# An antibody Fv against HapK, swap by swap

The surface this antibody covers on HapK, a REDY-like protein from Pseudomonadota, is mostly helix and connecting loop, with a little strand. It mixes hydrophobic side chains with amides and charged groups. Every structure and outcome here comes from computation, and none has been measured.

Target sequence: MSAKTIIVFFNLKSTTDESQYLQWAKESDLPTVNTLSSVSSFEVFKGISIFGQDKPSPWDYFEVIHIDSADAFLNDIQTDEMQKIVEQFQSFAEDAHFIVTENILTA

Starting Fv: VH: EVQLVESGGGLVQPKGSLKLSCAASGFNFLFVAMNWVRQAPGKGLEWVARIINGLEGIVTYYADSVKDRFTISRDDSQSMLYLQMNNLKTEDTAMYYCVRGLFSYWGQGTSVTVSS VL: DIQMTQSPASLSASVGETVTITCRASGNIKNKLAWFQQKQGKSPQLLVYNANKLADGVPSRFSGSGSGTQYSLKINSLQPEDFGSYYCQHHDDPPFTFGGGTKLEIK

Here is the predicted structure of the unmutated complex.
């Protein structure tokens, strides 16, 4: 019932090979999370720059996860498969922030 | 490796109280639902309680048989699960298991005996 | 609350035989059904979740099936280590009730 959007900001660890992270994300993270019945979409964005400034993005990557039901999502991630995905993400990333948001204004 | 270690069981008189603990390791405790399941001697399994960090705060669930007498809680900074049991009855006598998530990992259990 | 009716209550079979244990739910549990094995003096172990998905490390001779209110656990080519008690459980909405159990004895 309670739709949410989780926005994740993170950097790769200095020891992470970016091509290995991207391959894992493409082959494991995105397919697994996008098949969860509680997830309507899951996308990964590469930080490029601060708009209007000659400065790099303060974060390497952003994730946007649209969730149809909070309770269903919390149950979907309790499987051993999803717990493994979470652990693998943590092996690549540092300084990750998981921000729970709600769409309160829409056209 | 996932490990769940229960403690705090023992012999207690009816109407007494007891607090069970479960030390968890080998996984990210914060994102995981935790449960207590019990088994009376020679009997089947009975789910007791569940706690999960929801998107807008902690959510708890209890079996009707223990509601208002038992309180499940967690300390995420220490990866600890607890069960506070008050007003104990002889029918609460059981092995109590700490159980992760969708019941994929079980501890060894801690024994609670409620007897006068 | 959903009641789980498990049958048979006890079962004897020889090594090499195929056995089936059944579980009926009093209402639709949306395939959110698990099977557990418990050997004497040990903690239960998850065999199957979501009706037909094998847990990690479980031999392929175990299989789950069913939908709606009717579910089964099948053990092909029974081995000596398979004796013990088996329980079904729904994991849709709390309370997460268990079946009464099936004691499997090897002839």
């Amino acid at each position: 019932m309670s739709a949410k959007t989780i926005i994740v900001f993170f950097n790769l660890k200095s020891t992470t090979d970016e091509s290995q992270y991207l391959q894992w994300a493409k082959e494991s993270d995105l397919p697994t999370v996008n098949t969860l019945s509680s997830v309507s979409s899951f996308e990964v964005f590469k930080g490029i720059s601060i708009f209007g400034q000659d400065k790099p993005s303060p974060w390497d990557y952003f994730e946007v996860i649209h969730i149809d039901s909070a309770d269903a999502f919390l149950n979907d991630i309790q499987t051993d498969e999803m717990q493994k995905i979470v652990e693998q993400f943590q092996s690549f990333a540092e300084d990750a922030h998981f921000i729970v948001t709600e769409n309160i204004l829409t056209a | 490796e996932v490990q769940l270690v229960e403690s705090g069981g023992g012999l207690v008189q009816p109407k007494g109280s007891l607090k069970l603990s479960c030390a968890a390791s080998g996984f990210n405790f914060l994102f995981v639902a935790m449960n207590w399941v019990r088994q009376a001697p020679g009997k089947g399994l009975e789910w007791v309680a569940r706690i999960i960090n929801g998107l807008e705060g902690i959510v708890t669930y209890y079996a009707d048989s223990v509601k208002d007498r038992f309180t499940i809680s967690r300390d995420d900074s220490q990866s600890m699960l607890y069960l506070q049991m008050n007003n104990l009855k002889t029918e609460d006598t059981a092995m109590y298991y700490c159980v992760r998530g969708l019941f994929s990992y079980w501890g060894q259990g801690t024994s609670v005996t409620v007897s006068s | 609350d959903i009641q789980m009716t498990q049958s048979p209550a006890s079962l004897s079979a020889s090594v090499g035989e195929t056995v089936t244990i059944t579980c009926r739910a009093s209402g639709n549990i949306k395939n959110k059904l698990a099977w557990f094995q418990q050997k004497q003096g040990k903690s239960p172990q998850l065999l199957v979740y979501n009706a037909n998905k094998l847990a990690d490390g479980v031999p392929s001779r175990f299989s789950g099936s069913g939908s709606g209110t009717q579910y089964s656990l099948k053990i092909n080519s029974l081995q000596p280590e398979d004796f013990g008690s088996y329980y079904c459980q729904h994991h849709d909405d709390p309370p997460f009730t268990f079946g009464g159990g099936t004691k499997l004895e090897i002839k």

Antibody residues carry HC (heavy chain) or LC (light chain), and residues without a prefix belong to the target. Numbering runs sequentially along each chain and follows no antibody scheme. Each round makes one swap in the best design so far and is judged against that design.

## Round 1: HC G101T

What is the likely effect of HC G101T? A large loss in predicted binding, so the swap is dropped.

HC Gly101, in CDR-H3, only grazes the target's loop residue Gln78. With threonine there, the complex cannot be modelled reliably. A branched side chain may not fit, or the CDR may need a backbone shape that glycine allows.

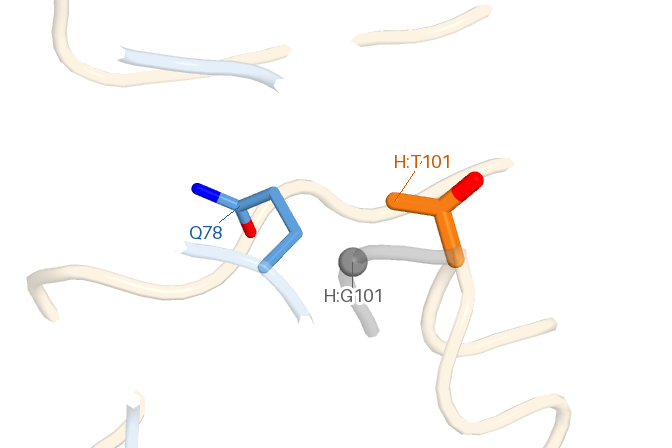
HC G101T near Gln78, with the old side chain in gray, the new one in orange and target residues in blue. Dashes in these pictures mark polar contacts in a single prediction; only those that persist from model to model count as bonds in the text.

## Round 2: HC R50N

Is the HC R50N variant worth pursuing? No, it is predicted to bind worse.

HC Arg50, in CDR-H2, hydrogen-bonds to Asn75 on a target helix. Asparagine can form hydrogen bonds too, but it is much shorter and probably cannot span the gap. The variant has no dependable placement on the target, and arginine stays.

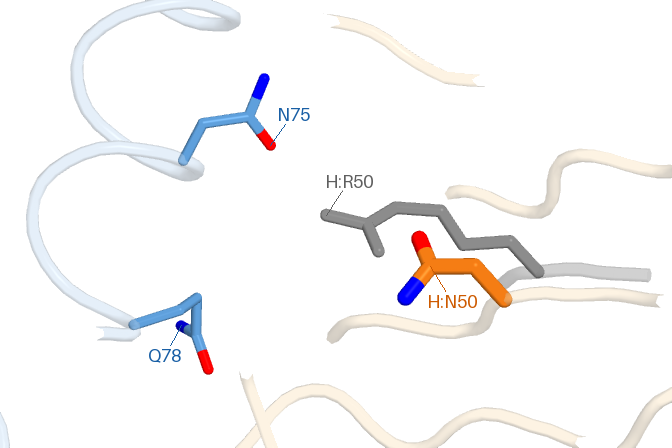
HC R50N with the target's Asn75 and Gln78.

## Round 3: HC G54R

Is HC G54R favourable or unfavourable for binding? Strongly unfavourable in the prediction, so glycine stays.

HC Gly54, in CDR-H2, sits at the fringe of Leu74. Arginine brings bulk and charge next to that hydrophobic residue and restricts the loop's backbone. Any of these could matter, but the modelled complex is too uncertain to tell them apart.

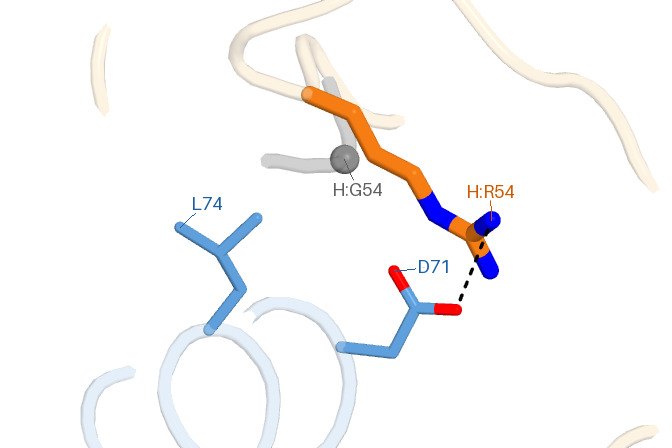
HC G54R with the target's Asp71 and Leu74.

## Round 4: HC F31R

Is HC F31R bad news for binding? No, predicted binding is about the same, and the swap is not kept.

HC Phe31, in CDR-H1, hydrogen-bonds to Gln78 through its backbone. HC Arg31 makes its backbone bond to Gln83 instead and rests against that residue as the antibody shifts. HC Ala33 trades its earlier bond to Gln78 for a backbone-to-backbone one, HC Arg50 bonds to the Asn75 backbone, and HC Ile52 meets Asn75. Meanwhile HC Leu55 leaves Lys4 and Val100. The gains and losses seem to cancel.

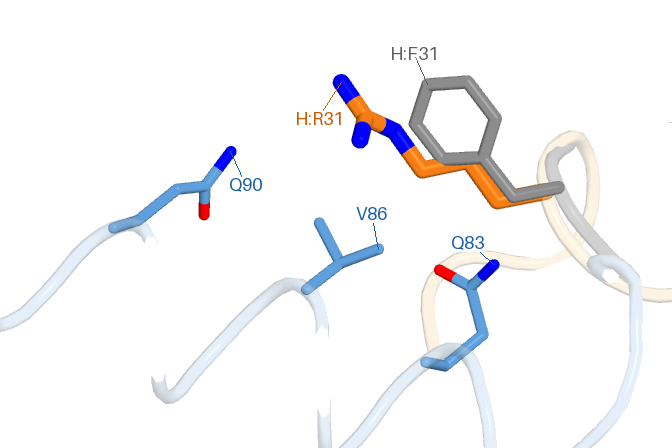
HC F31R with the target's Gln83, Val86 and Gln90, the old binder overlaid on the new pose.

## Round 5: HC F31K

What is HC F31K likely to do? It improves predicted binding, and this variant becomes the best design so far.

HC Lys31 also exchanges the backbone bond to Gln78 for one to Gln83 and lies against Gln83. The antibody shifts, with the same changes at HC Ala33, HC Ile52 and HC Leu55 as in round 4. This time the backbone of HC Asn53 also gains a hydrogen bond to Gln78.

That bond may help, but the contacts do not clearly explain why lysine outperforms arginine. Positive charge alone cannot be the reason, since both carry it.

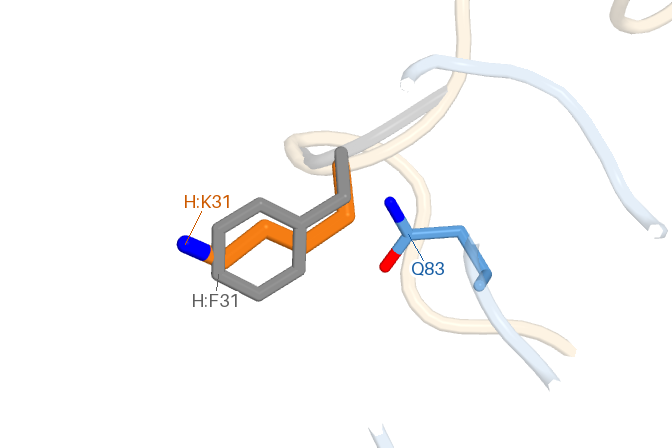
HC F31K with the target's Gln83, the old binder overlaid on the new pose.

## Round 6: HC L102Y

Does HC L102Y deserve a place in the design? No, it is predicted to bind far worse.

In the design carrying HC F31K, HC Leu102 of CDR-H3 nestles against Thr79 in the target's loop. With tyrosine, no trustworthy arrangement of the complex emerges. The larger, stiffer ring may be awkward in a space that suits leucine.

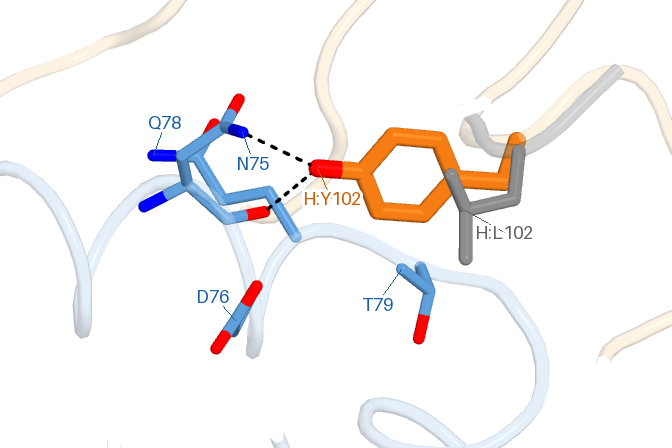
HC L102Y with the target's Asn75, Asp76, Gln78 and Thr79.

## Round 7: HC R100S

Does HC R100S work for or against binding? Heavily against it, by prediction, and the swap is dropped.

HC Arg100, in CDR-H3, forms a salt bridge with Asp80 on a target helix. Serine has neither the charge nor the reach to replace it, and the antibody's position becomes uncertain. This suggests that the charge pair is an anchor.

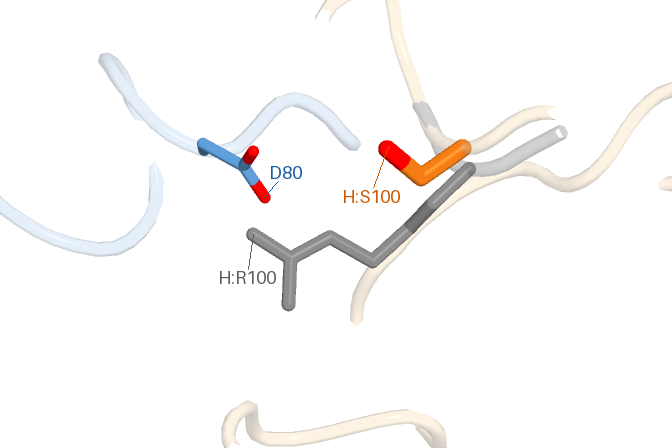
HC R100S with the target's Asp80.

## Round 8: HC I52Q

Does HC I52Q spell trouble? Yes, predicted binding suffers badly, so isoleucine stays.

HC Ile52, in CDR-H2, lies against Leu74 and Asn75. Glutamine replaces a compact hydrophobic group with a flexible polar one, and the complex can no longer be modelled with confidence. This stretch of helix probably favours a snug nonpolar partner.

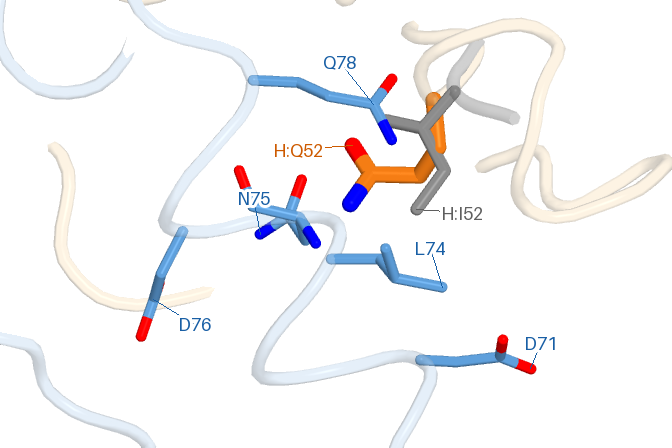
HC I52Q overlaid on the earlier design's pose, with target residues including Leu74 and Asn75.

## Round 9: HC G101E

What effect should we expect from HC G101E? A steep fall in predicted binding, so the swap is set aside.

HC Gly101 now brushes both Gln78 and Thr79. Glutamate, like threonine before it, leaves the antibody without a reliable placement. Its charge could be unwelcome near Asp80, but threonine is neutral, so limited room or a need for glycine's flexibility better fits both results.

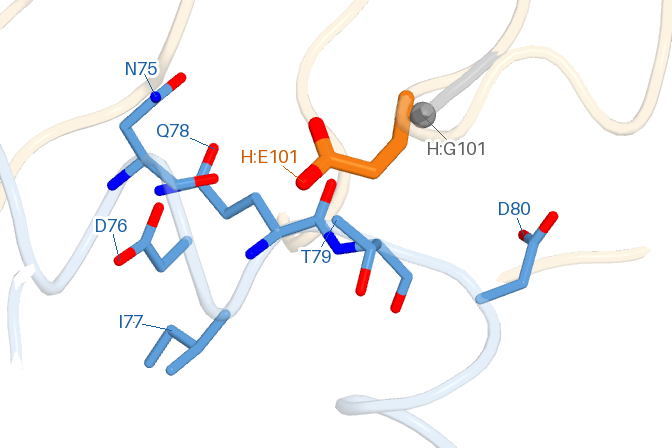
HC G101E overlaid on the earlier design's pose, with target residues including Gln78, Thr79 and Asp80.

## Round 10: HC R100I

Is HC R100I worth taking further? No, its predicted binding is weaker.

The salt bridge from HC Arg100 to Asp80 disappears, and HC Ile100 makes only glancing contact with the acid. The loss is smaller than with serine, perhaps because isoleucine fills more of the vacated space. Both results point to the value of a long, positive side chain here.

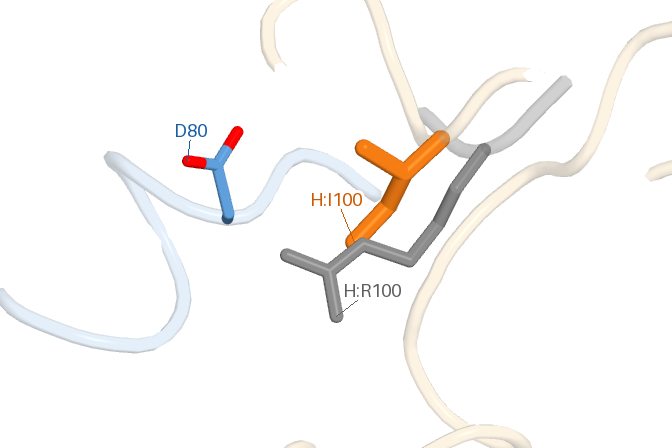
HC R100I with the target's Asp80.

## Round 11: HC V32M

Is HC V32M favourable or unfavourable? Strongly favourable for predicted binding. It joins HC F31K in the best design so far.

HC Val32, in CDR-H1, only skims Gln78 and Gln83. HC Met32 settles against Gln78, Thr79, Asp80 and Gln83, where the target's loop runs into a helix. Its longer, unbranched side chain probably fills space that valine leaves open. Even polar residues have carbon atoms against which methionine can pack.

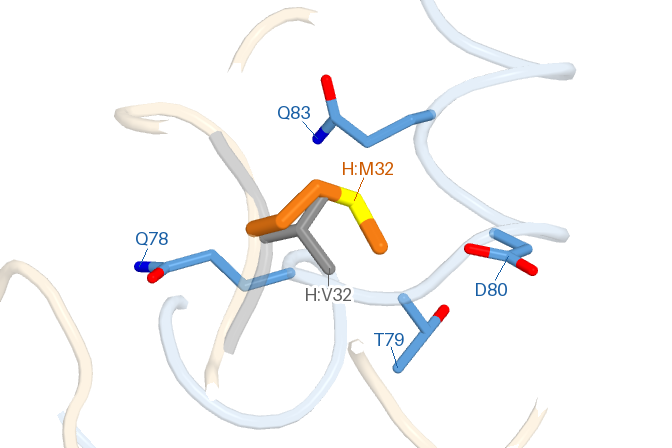
HC V32M with the target's Gln78, Thr79, Asp80 and Gln83.

## Round 12: HC L102Y

With HC Met32 in place, is HC L102Y bad news? Yes, predicted binding drops, though less steeply than in round 6. Leucine stays.

HC Tyr102 keeps leucine's contact with Thr79 and adds a hydrogen bond to Asp76, while LC Tyr49 loses its packing against Glu81. These changes do not clearly account for the drop, though an awkward fit for the ring would agree with both rounds. An extra hydrogen bond does not guarantee a better design.

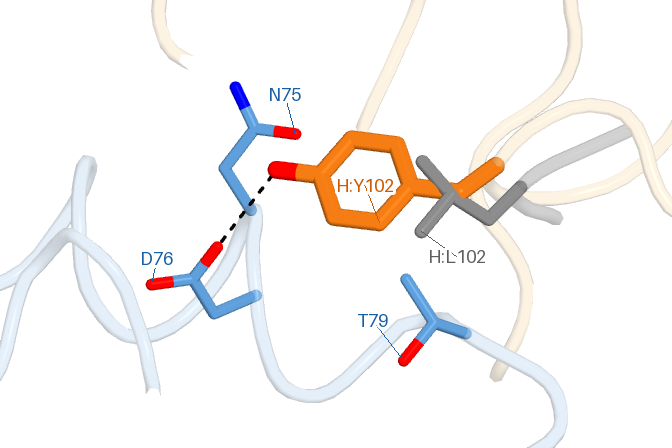
HC L102Y with the target's Asn75, Asp76 and Thr79.

## Round 13: LC Y49K

What is the likely result of LC Y49K? No real change in predicted binding, so tyrosine is retained.

LC Tyr49, a framework residue, leans on Glu81 in a target helix. Lysine could in principle pair with that acid, but LC Lys49 makes no lasting contact with the target. The tyrosine contact may contribute little, or a general charge attraction may offset its loss.

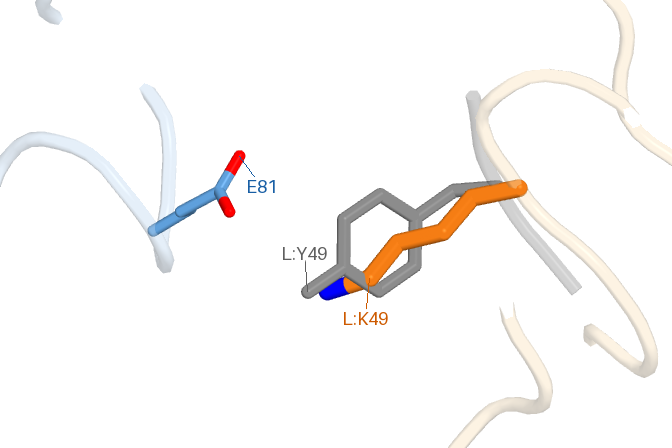
LC Y49K with the target's Glu81.

## Round 14: HC L55F

Is the HC L55F variant worth pursuing? Yes, it is predicted to bind better. The best design so far now carries HC F31K/V32M/L55F.

HC Leu55, in CDR-H2, touches Ala70 and hydrogen-bonds to Asp71 through its backbone. HC Phe55 keeps both contacts and also reaches Val100 on a target strand, a contact lost in the shift of round 5. The broader ring plausibly covers more of this hydrophobic patch.

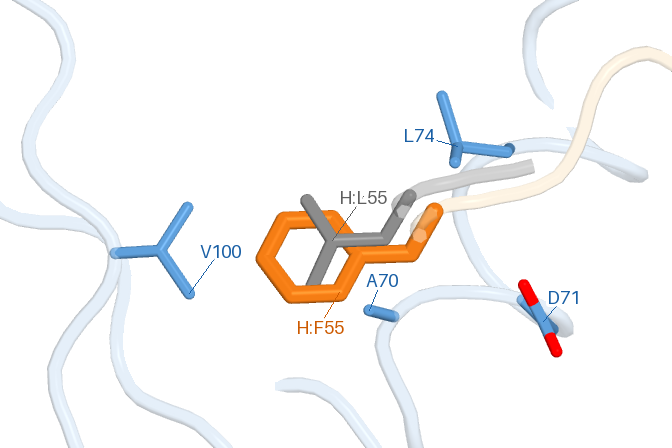
HC L55F with the target's Ala70, Asp71, Leu74 and Val100.

## Round 15: HC A33S

Does HC A33S help or hinder binding? It hinders it in the prediction, and alanine stays.

HC Ala33, in CDR-H1, packs against Gln78 and shares a backbone-to-backbone hydrogen bond with it. Serine keeps that bond and adds another to the Gln78 backbone, but the packing is lost. The new bond may not repay the cost of pulling a hydroxyl away from water.

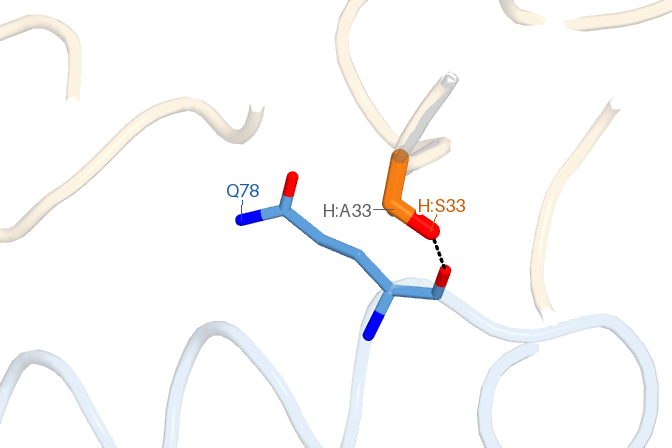
HC A33S with the target's Gln78.

## Round 16: HC R50L

Is HC R50L a setback? Yes, a large one for predicted binding, so it is discarded.

HC Arg50 now hydrogen-bonds to both the side chain and the backbone of Asn75. Leucine keeps no stable hold on the target, and the antibody shifts. HC Met32 loses Thr79 and Asp80, and HC Ala33 exchanges its backbone-to-backbone bond with Gln78 for a different one. HC Phe55 picks up Ile67 and Leu74, evidently without making up the difference. Together with round 2, this suggests that arginine's reach and hydrogen bonds help position the whole interface.

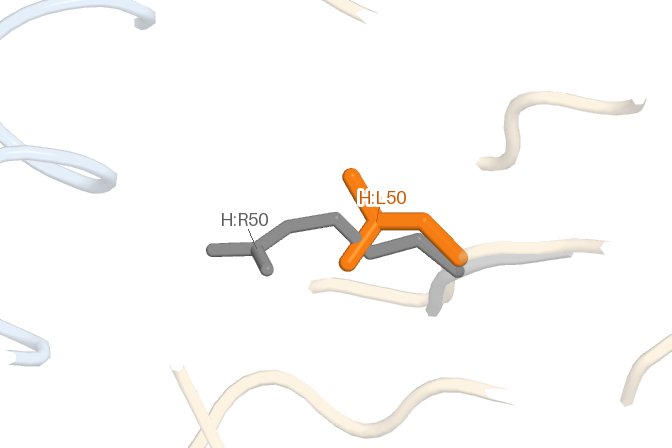
HC R50L, with the old binder overlaid on the new pose and no target residue near enough to draw.

## Round 17: HC I52T

What should we expect from HC I52T? A large loss in predicted binding, so isoleucine is kept.

HC Ile52 rests against Asn75 in this design. Threonine preserves the branching but is smaller and more polar, and it yields no convincing model of the complex. Since glutamine also fares badly, hydrophobic bulk is probably what matters here.

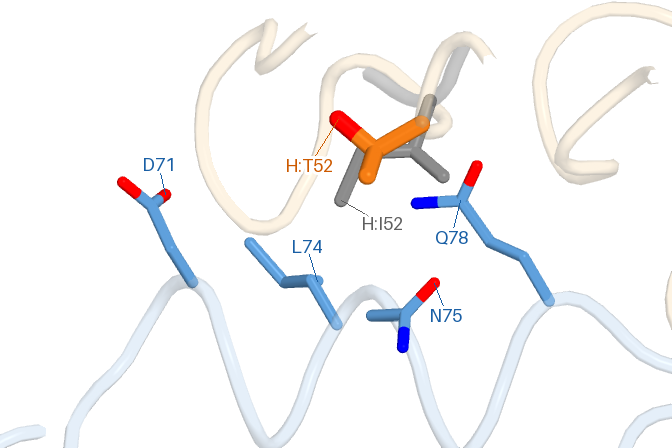
HC I52T overlaid on the earlier design's pose, with the target's Asp71, Leu74, Asn75 and Gln78.

## The resulting design

The best design overall carries HC F31K/V32M/L55F. It is predicted to bind far better than the starting Fv, and its interface is modelled with confidence.

Final Fv: VH: EVQLVESGGGLVQPKGSLKLSCAASGFNFLKMAMNWVRQAPGKGLEWVARIINGFEGIVTYYADSVKDRFTISRDDSQSMLYLQMNNLKTEDTAMYYCVRGLFSYWGQGTSVTVSS VL: DIQMTQSPASLSASVGETVTITCRASGNIKNKLAWFQQKQGKSPQLLVYNANKLADGVPSRFSGSGSGTQYSLKINSLQPEDFGSYYCQHHDDPPFTFGGGTKLEIK

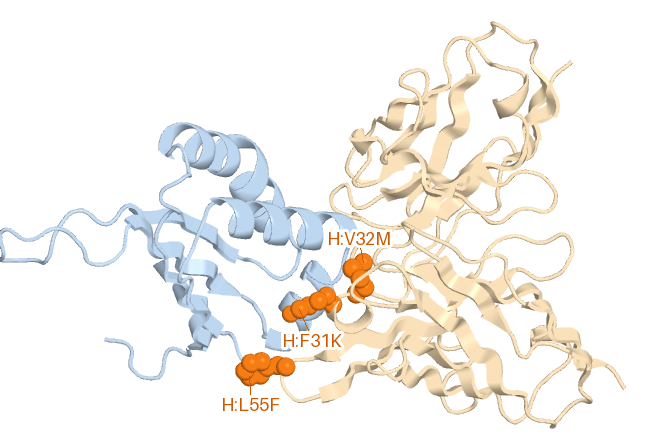
The whole final complex, with the target in pale blue, the binder in pale orange and the side chains that differ from the start as orange spheres.

## What HapK wants from a binder

The predictions favour a heavy-chain grip on the stretch from Ala70 to Gln83. Two arginines appear to anchor it: HC Arg50 hydrogen-bonds to Asn75, and HC Arg100 pairs with Asp80, which HC Ser104 also bonds to. The backbones of HC Ala33 and HC Asn53 hold Gln78.

Around those anchors, the models favour nonpolar side chains of well-matched size. Methionine at HC 32 lies across Gln78, Thr79, Asp80 and Gln83, and phenylalanine at HC 55 covers Ala70 and Val100. Alanine at HC 33 suits Gln78, isoleucine at HC 52 suits Asn75, and leucine at HC 102 suits Thr79. Lysine is preferred at HC 31, although it is not among the final model's main contacts and its benefit may be indirect.

The light chain adds polar contacts: LC Lys32 with the Thr35 backbone, LC Asp92 with Ser37, and LC Tyr49 and LC Lys53 with Glu81. Only LC 49 is tested, and lysine there makes little predicted difference.

The predictions argue against replacing either anchoring arginine with a shorter, uncharged residue, putting polar side chains at HC 33 or HC 52, or enlarging HC 102 to tyrosine. They also favour keeping glycine at HC 54 and HC 101, where every side chain tried brings a large predicted loss.